# Mutating a minibinder against a TPM domain-containing protein

The binder covers a mixed surface on a TPM domain-containing protein from the Bacteroidota/Chlorobiota group: the partly hydrophobic face of a helix, a neighbouring strand, and loops rich in charged side chains.

Target sequence: MPKNYIRKYLSDDNLDTIVKKIYEAESKTSGEIRLSIRTKRGYREKDLTPRELAVAEFFNLGMNETRDKTGVLFYILFDEHRYEIIADAGINSRISDEEWKTLTSHITEYFKKEKYLEGILFVIEKIGSKLTEEFPVKSGDINELPNEVSIS

Starting binder, 75 residues: SIEEAKKRFREKMESMNNGELIEYLREFYEAAKEGKELSAKELMKKAAKFAGVDDEDPEAVAAVFELLLKMIKRQ

Here is the predicted structure of the unmutated complex.
Amino acid sequence: MPKNYIRKYLSDDNLDTIVKKIYEAESKTSGEIRLSIRTKRGYREKDLTPRELAVAEFFNLGMNETRDKTGVLFYILFDEHRYEIIADAGINSRISDEEWKTLTSHITEYFKKEKYLEGILFVIEKIGSKLTEEFPVKSGDINELPNEVSIS
Amino acid sequence: SIEEAKKRFREKMESMNNGELIEYLREFYEAAKEGKELSAKELMKKAAKFAGVDDEDPEAVAAVFELLLKMIKRQ
């Protein structure tokens, strides 16, 4: 995958670590975790909010197609210092407002210190643990969506 | 009125958590992806109702629908 602009924030080794972390987390659950990384938005996307962009990406990646509505997208616009976590209804119903606040507080702290890898791994670990607890993998759940990082 | 309609639509979306928003948008996304016969007129009326705008104001309705289409198709 071409990653020229993202290397300002994440090395190739960092991206490999992230892919492995997502794969490990998804092996224990029927849910799906995706990371979508952008340095900046496209010109024709200027009049959408970051949340609207993240929601559009959620549907474009097919994350709405999980059986129990357990897709979670971590969406990052690095140059804009914005991120969104879009969780489908099934998993979202299992995460309290306080848990969301704690999660986002930690992410913000990591990103303020430019610890981008650590923040991303933290999200994957916390969301992955919640998915494993609430939606554990069942025999025959082999054909879930691939766990890939999208860079655009 | 166009800008007010867009503002109301965004305010409505911001009032929803992500699960509620995804459930609301799922119907529109599935219709657009499958090319269902749900007419553009019916989709525009649903978008106007969601935003709380006057569905007899064609400019306000079109403005809300344009935002919805950008989110669904990213075009």

All structures and binding effects here are computed estimates that only experiments could confirm. Each mutant is compared with the baseline, the best design so far, and mutations are always in the binder.

## 1. N17T

Binder Asn17 sits in a loop and hydrogen-bonds to target Asn92. With threonine there, the model finds the design less likely to bind. Thr17 makes a backbone hydrogen bond to target Arg51 but loses Asn92, probably because its shorter side chain cannot reach. The baseline stays.

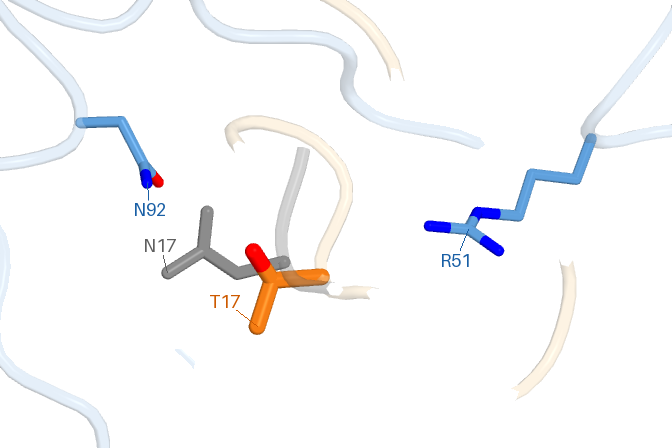
N17T near target Arg51 and Asn92, with the old side chain gray, the new one orange and target residues blue. The close-ups each come from a single predicted structure, whose polar contacts are dashed; the text goes by what most predictions agree on, which may be fewer bonds.

## 2. L21M/R74T

Binder Leu21, in helix 2, only grazes target Arg51 and Val55. Binder Arg74, in the terminal loop, forms salt bridges with target Glu45 and Glu57, packs against Ala56 and Asn60, and lies near the like-charged Arg38.

This mutant is less likely to bind, by the model, and is dropped. Met21 packs against target Arg51 and Val55, while Thr74 rests on Glu45 and Leu48. The lost salt bridges may outweigh that packing, but neither mutation is isolated.

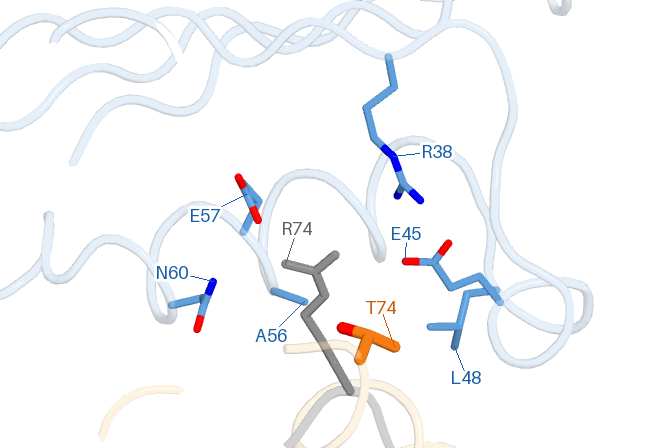
R74T with target Arg38, Glu45, Leu48, Ala56, Glu57 and Asn60.

## 3. E23R

Binder Glu23, in helix 2, forms a salt bridge with target Lys69 and lies against Ala89, close to the negative Asp88. Reversing its charge makes binding less likely in the model, so glutamate stays. Arg23 finds no stable contact, perhaps because target Lys69 repels it.

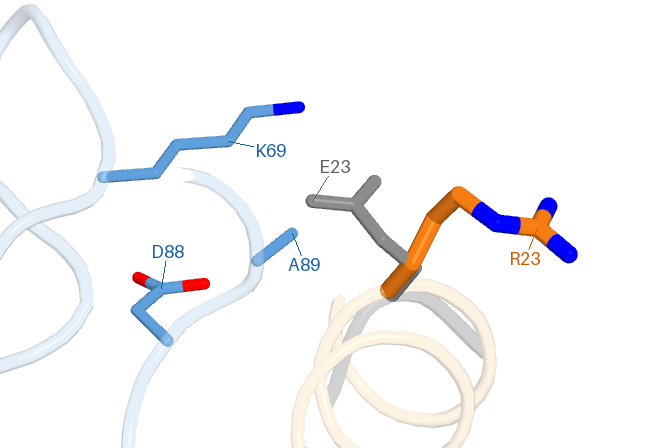
E23R with target Lys69, Asp88 and Ala89.

## 4. E23L

Leucine now replaces the same glutamate, the partner of target Lys69. Again the model rates binding less likely, and the baseline holds. Leu23 preserves the packing against target Lys69 and Ala89, which suggests that the salt bridge is worth more than relief from the nearby Asp88.

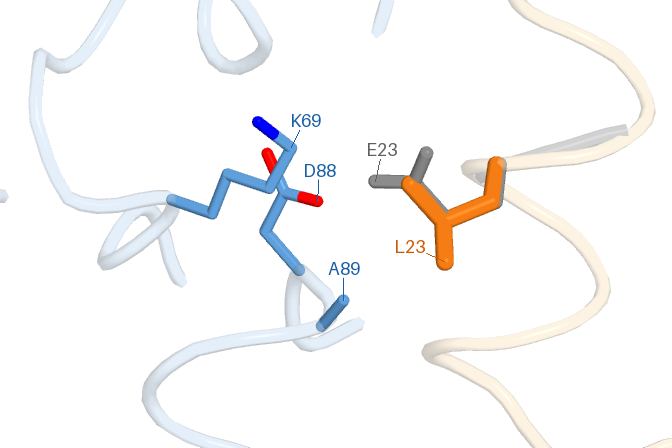
E23L with target Lys69, Asp88 and Ala89.

## 5. G19F/K70I

Binder Gly19, in helix 2, skims the target around Ala89, and Lys70, in helix 4, pairs with target Asp47. The double mutant is predicted to be less likely to bind and is set aside.

Phe19 meets target Ala89 and Ile70 meets Leu48, but the salt bridge goes, as do contacts with target Asn92, Ile86 and Phe58. Either the lost charge or crowding by the ring could be responsible.

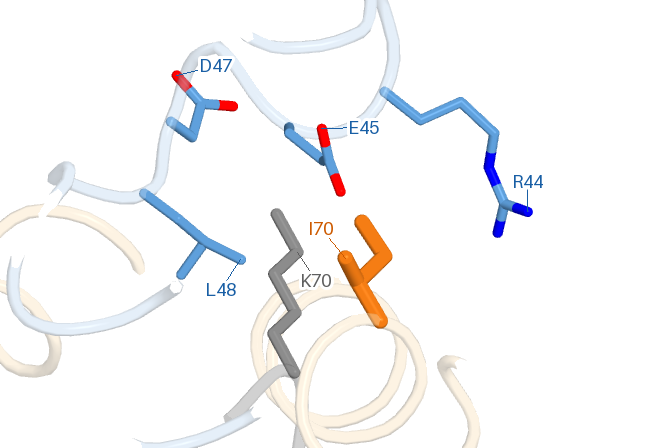
K70I with target Arg44, Glu45, Asp47 and Leu48.

## 6. R74K

Lysine keeps the charge of binder Arg74, which bridges to target Glu45 and Glu57 near Arg38. By the model, this mutant is more likely to bind, and it becomes the baseline.

Lys74 packs against target Asn60, and binder Gln75 gains a backbone hydrogen bond to that residue. The tail may settle better away from target Arg38. Still, salt bridges disappear, including binder Lys33 to target Glu65, so the contacts only partly explain the gain.

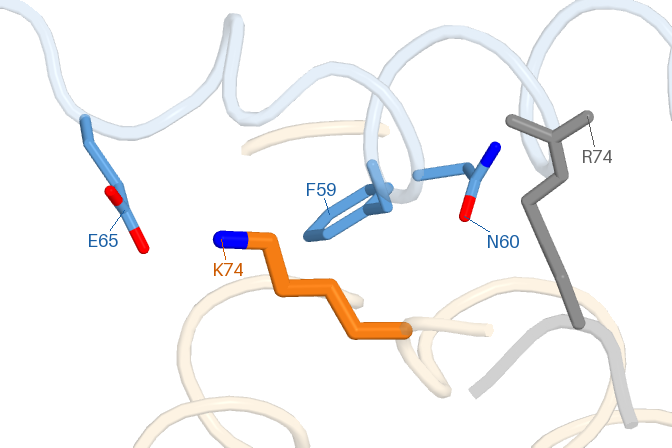
R74K, with the old binder overlaid on the new pose, beside target Phe59, Asn60 and Glu65.

## 7. M71L

Binder Met71, in helix 4, lies against target Glu52 and Val55. With leucine, the design is about as likely to bind in the model, and the baseline is unchanged. Leu71 keeps only the Glu52 contact, so touching Val55 from here seems dispensable.

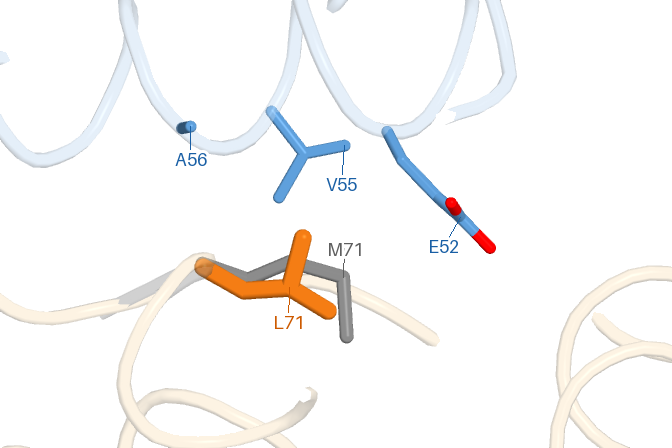
M71L with target Glu52, Val55 and Ala56.

## 8. N17T/K41Q

Binder Asn17 still hydrogen-bonds to target Asn92, while Lys41, in helix 3, has no lasting target contact. The model judges the pair far less likely to bind, and it is discarded.

Thr17 only brushes target Arg51 and Asn92, and Gln41 stays off the interface. Salt bridges gained at target Glu65 and Asp47 do not compensate. The lost hydrogen bond is the more obvious suspect, though this mutant alone cannot establish that.

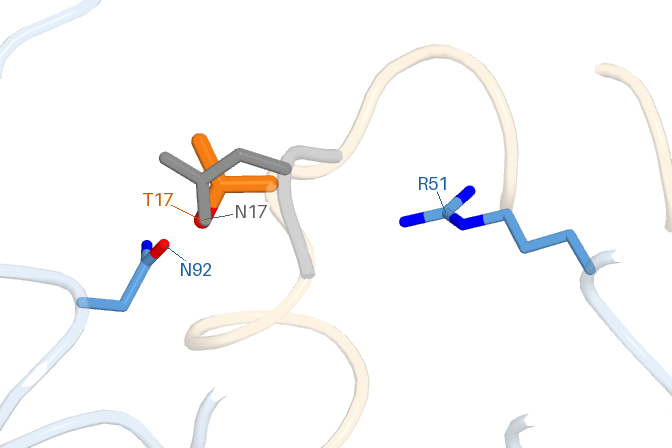
N17T in the double mutant, with target Arg51 and Asn92.

## 9. N17T

Here binder Asn17, the partner of target Asn92, is changed alone on the R74K baseline. Predicted binding becomes far less likely, so asparagine stays. Thr17 again hardly reaches the target, and the previous drop needs no contribution from K41Q. Every Thr17 mutant has lost the Asn92 bond, a plausible common cause.

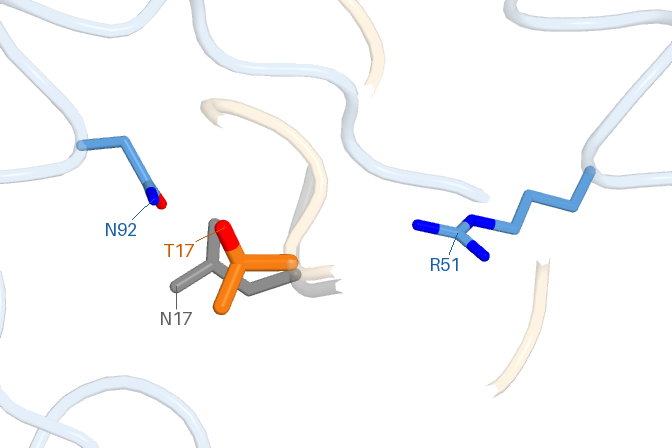
N17T with target Arg51 and Asn92.

## 10. R10M

Binder Arg10, in helix 1, hydrogen-bonds to the backbone of target Asp47, packs against Thr49 and forms a salt bridge with Glu52. Methionine leaves the design far less likely to bind, by the model, and is not kept. Met10 merely rests against target Glu52. It has length but no side-chain hydrogen-bond donor, which this polar patch probably needs.

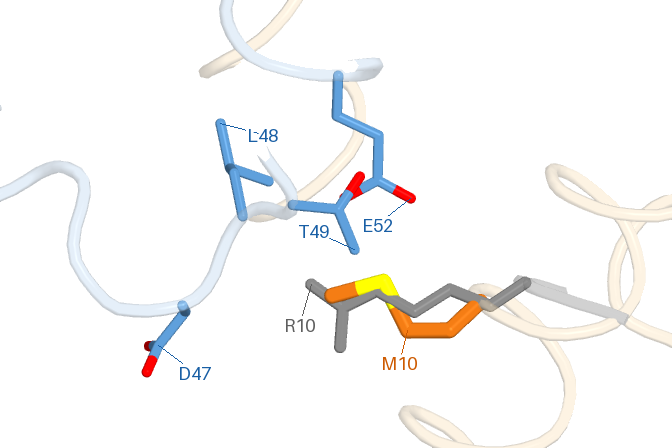
R10M with target Asp47, Leu48, Thr49 and Glu52.

## 11. K70V/Q75T

In this baseline, binder Lys70 only grazes target Leu48 and Ala56, while the terminal Gln75 packs against target Asn60 and hydrogen-bonds to it through the backbone. The model makes this mutant far less likely to bind, so both residues stay.

Val70 packs against target Leu48, but Thr75 nearly loses Asn60, binder Ile72 leaves target Phe59, and Lys74 approaches target Arg38. The binder's tail appears displaced, and either mutation could be the cause.

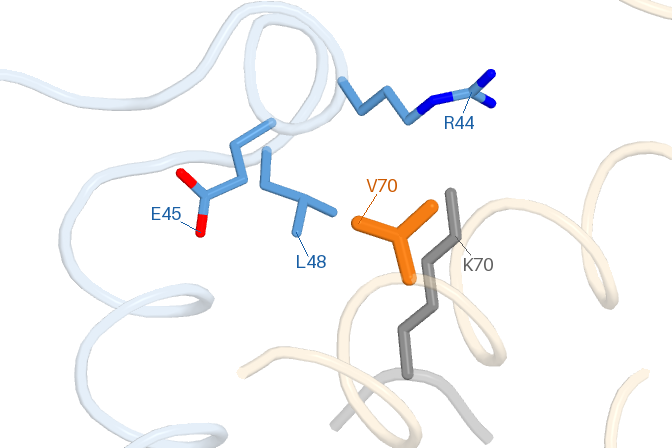
K70V with target Arg44, Glu45 and Leu48.

## 12. N18M

Binder Asn18, in helix 2, hydrogen-bonds to target Arg51 and the backbone of Ile85. The methionine version is less likely to bind according to the model, and is dropped. Met18 packs against target Arg51, Ile86 and Ala87 but makes neither bond, and binder Met16 also loses its bond to Arg51. Nonpolar packing seems a poor substitute for an amide at this strand.

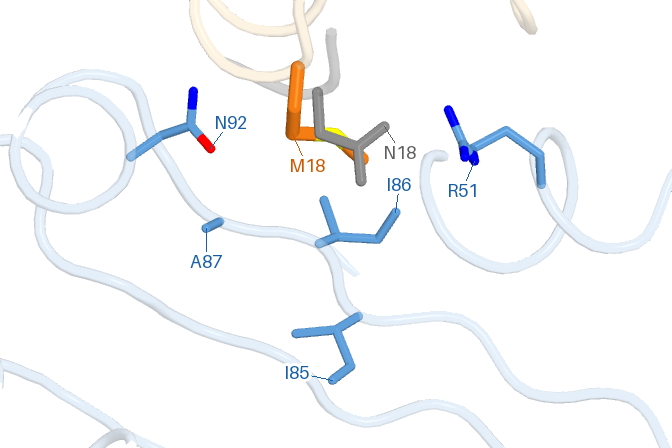
N18M with target Arg51, Ile85, Ile86, Ala87 and Asn92.

## 13. Y29N

Binder Tyr29, in helix 2, lies against target Phe59 and Asn64 and hydrogen-bonds to Glu65. The model rates the mutant more likely to bind, and Y29N joins the baseline.

Asn29 has little contact with the target, but binder Lys74 now forms a salt bridge with target Glu65. Removing the ring may free that glutamate for a charged partner, so the benefit could be indirect.

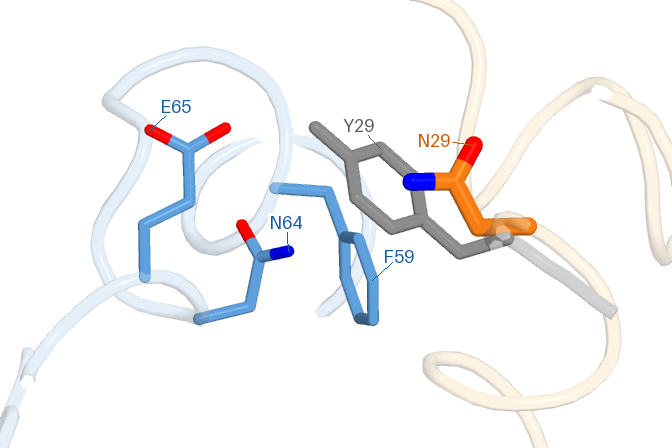
Y29N with target Phe59, Asn64 and Glu65.

## 14. R10H/M71L

Binder Arg10 engages target Asp47, Thr49 and Glu52, while Met71 packs against target Glu52 and Val55. Together, the mutations make binding more likely in the model, and both are carried forward.

His10 keeps the Asp47 backbone bond and Thr49 packing, and hydrogen-bonds to Glu52. Binder Leu71 and Phe9 also lie against that glutamate, and Lys70 pairs with target Asp47. Unlike methionine, histidine can donate hydrogen bonds, and its compact ring may fit more snugly than arginine. M71L was neutral earlier, which hints at His10 as the source of the gain, but R10H is not tested alone.

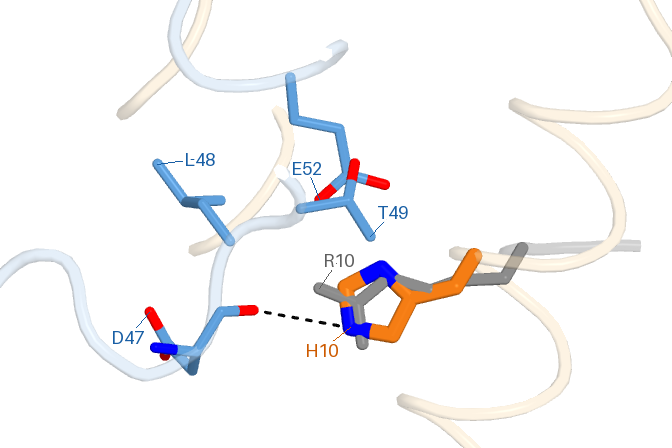
R10H with target Asp47, Leu48, Thr49 and Glu52.

## 15. M13Y

Binder Met13, in helix 1, packs against target Glu52 and makes a backbone hydrogen bond to Arg51. With tyrosine, modelled binding is far less likely, and the baseline stands.

Tyr13 keeps those contacts and adds packing on target Arg51 and Val55. However, binder Phe9 loses target Glu52 and His10 loses target Thr49, so the rigid ring may be levering helix 1 away.

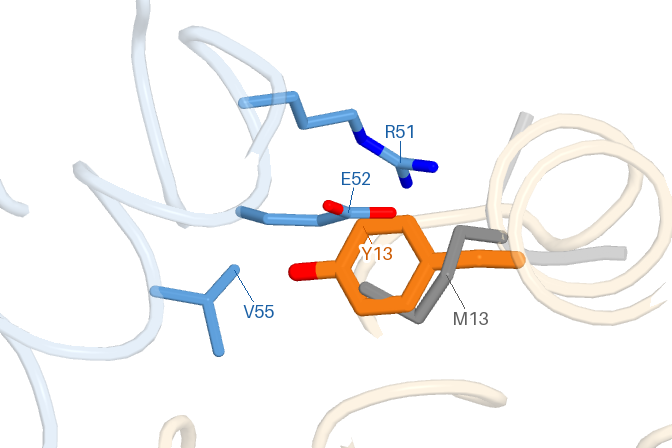
M13Y with target Arg51, Glu52 and Val55.

## 16. L71P

Binder Leu71 rests against target Glu52 from helix 4. The proline mutant is far less likely to bind, by the model, and is discarded. Pro71 touches target Ala56 instead, and binder Lys74 loses its salt bridge to target Glu65. Proline lacks the backbone NH that methionine and leucine offer a helix, so it probably distorts this end of the binder.

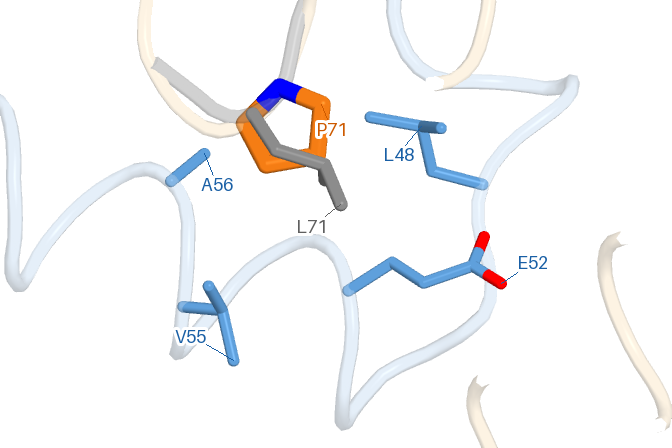
L71P with target Leu48, Glu52, Val55 and Ala56.

## 17. R26Y

Binder Arg26, in helix 2, forms a salt bridge with target Asp88, hydrogen-bonds to the Asn64 backbone and lies against the like-charged Lys69. Tyrosine makes the design far less likely to bind in the model, so arginine stays.

Tyr26 packs only against target Phe59, which binder Ile22 no longer touches, and binder Asn18 loses its bond to target Ile85. Arginine's reach and charge probably hold helix 2 in position.

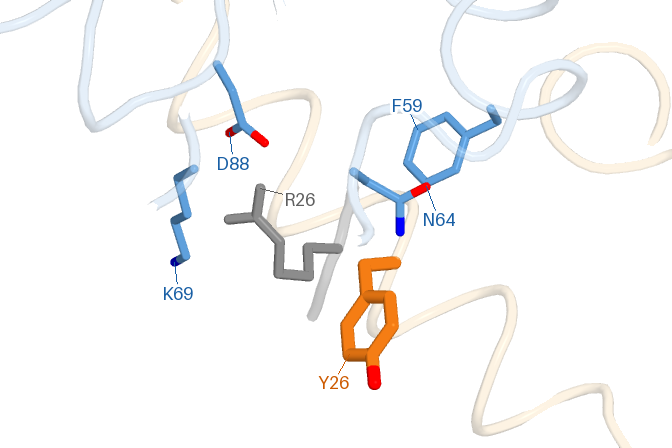
R26Y with target Phe59, Asn64, Lys69 and Asp88.

## The resulting design

The best design is mutant 14, carrying R10H/Y29N/M71L/R74K. By the model, it is far more likely to bind than the starting design, and its interface is predicted with confidence.

Final binder: SIEEAKKRFHEKMESMNNGELIEYLREFNEAAKEGKELSAKELMKKAAKFAGVDDEDPEAVAAVFELLLKLIKKQ

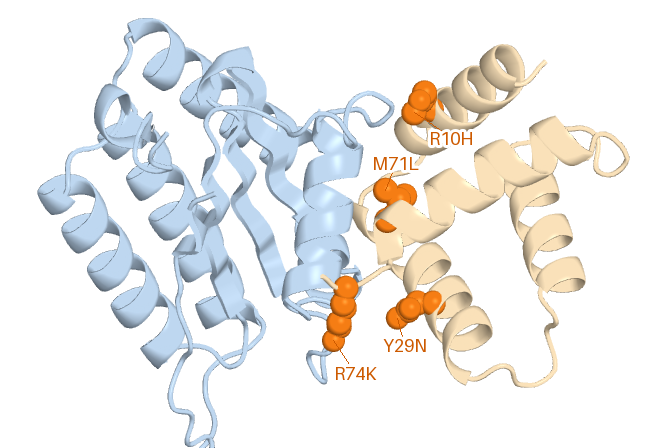
The final complex, with the target pale blue, the binder pale orange and side chains that differ from the start as orange spheres.

## What this target wants

The predictions favor polar anchors around a hydrophobic centre. Binder Ile22, Leu25 and Ile72 cover target Phe59, though none was mutated. Around them, binder position 10 suits a hydrogen-bond donor such as histidine for target Asp47 and Glu52, and position 18 an amide for target Arg51 and Ile85. Asparagine is also preferred to threonine at 17, although its bond to target Asn92 is absent from the final interface.

Complementary charges are favored too: binder Glu23 for target Lys69, Arg26 for target Asp88, and Lys74 for target Glu65, alongside the smaller Asn29. Binder position 71 accepts methionine or leucine, and mutants that replace Lys70 fare worse, though only paired changes test it.

The model disfavors tyrosine at binder positions 13 and 26, proline at 71, positive charge at 23, and trading a polar anchor for extra nonpolar packing.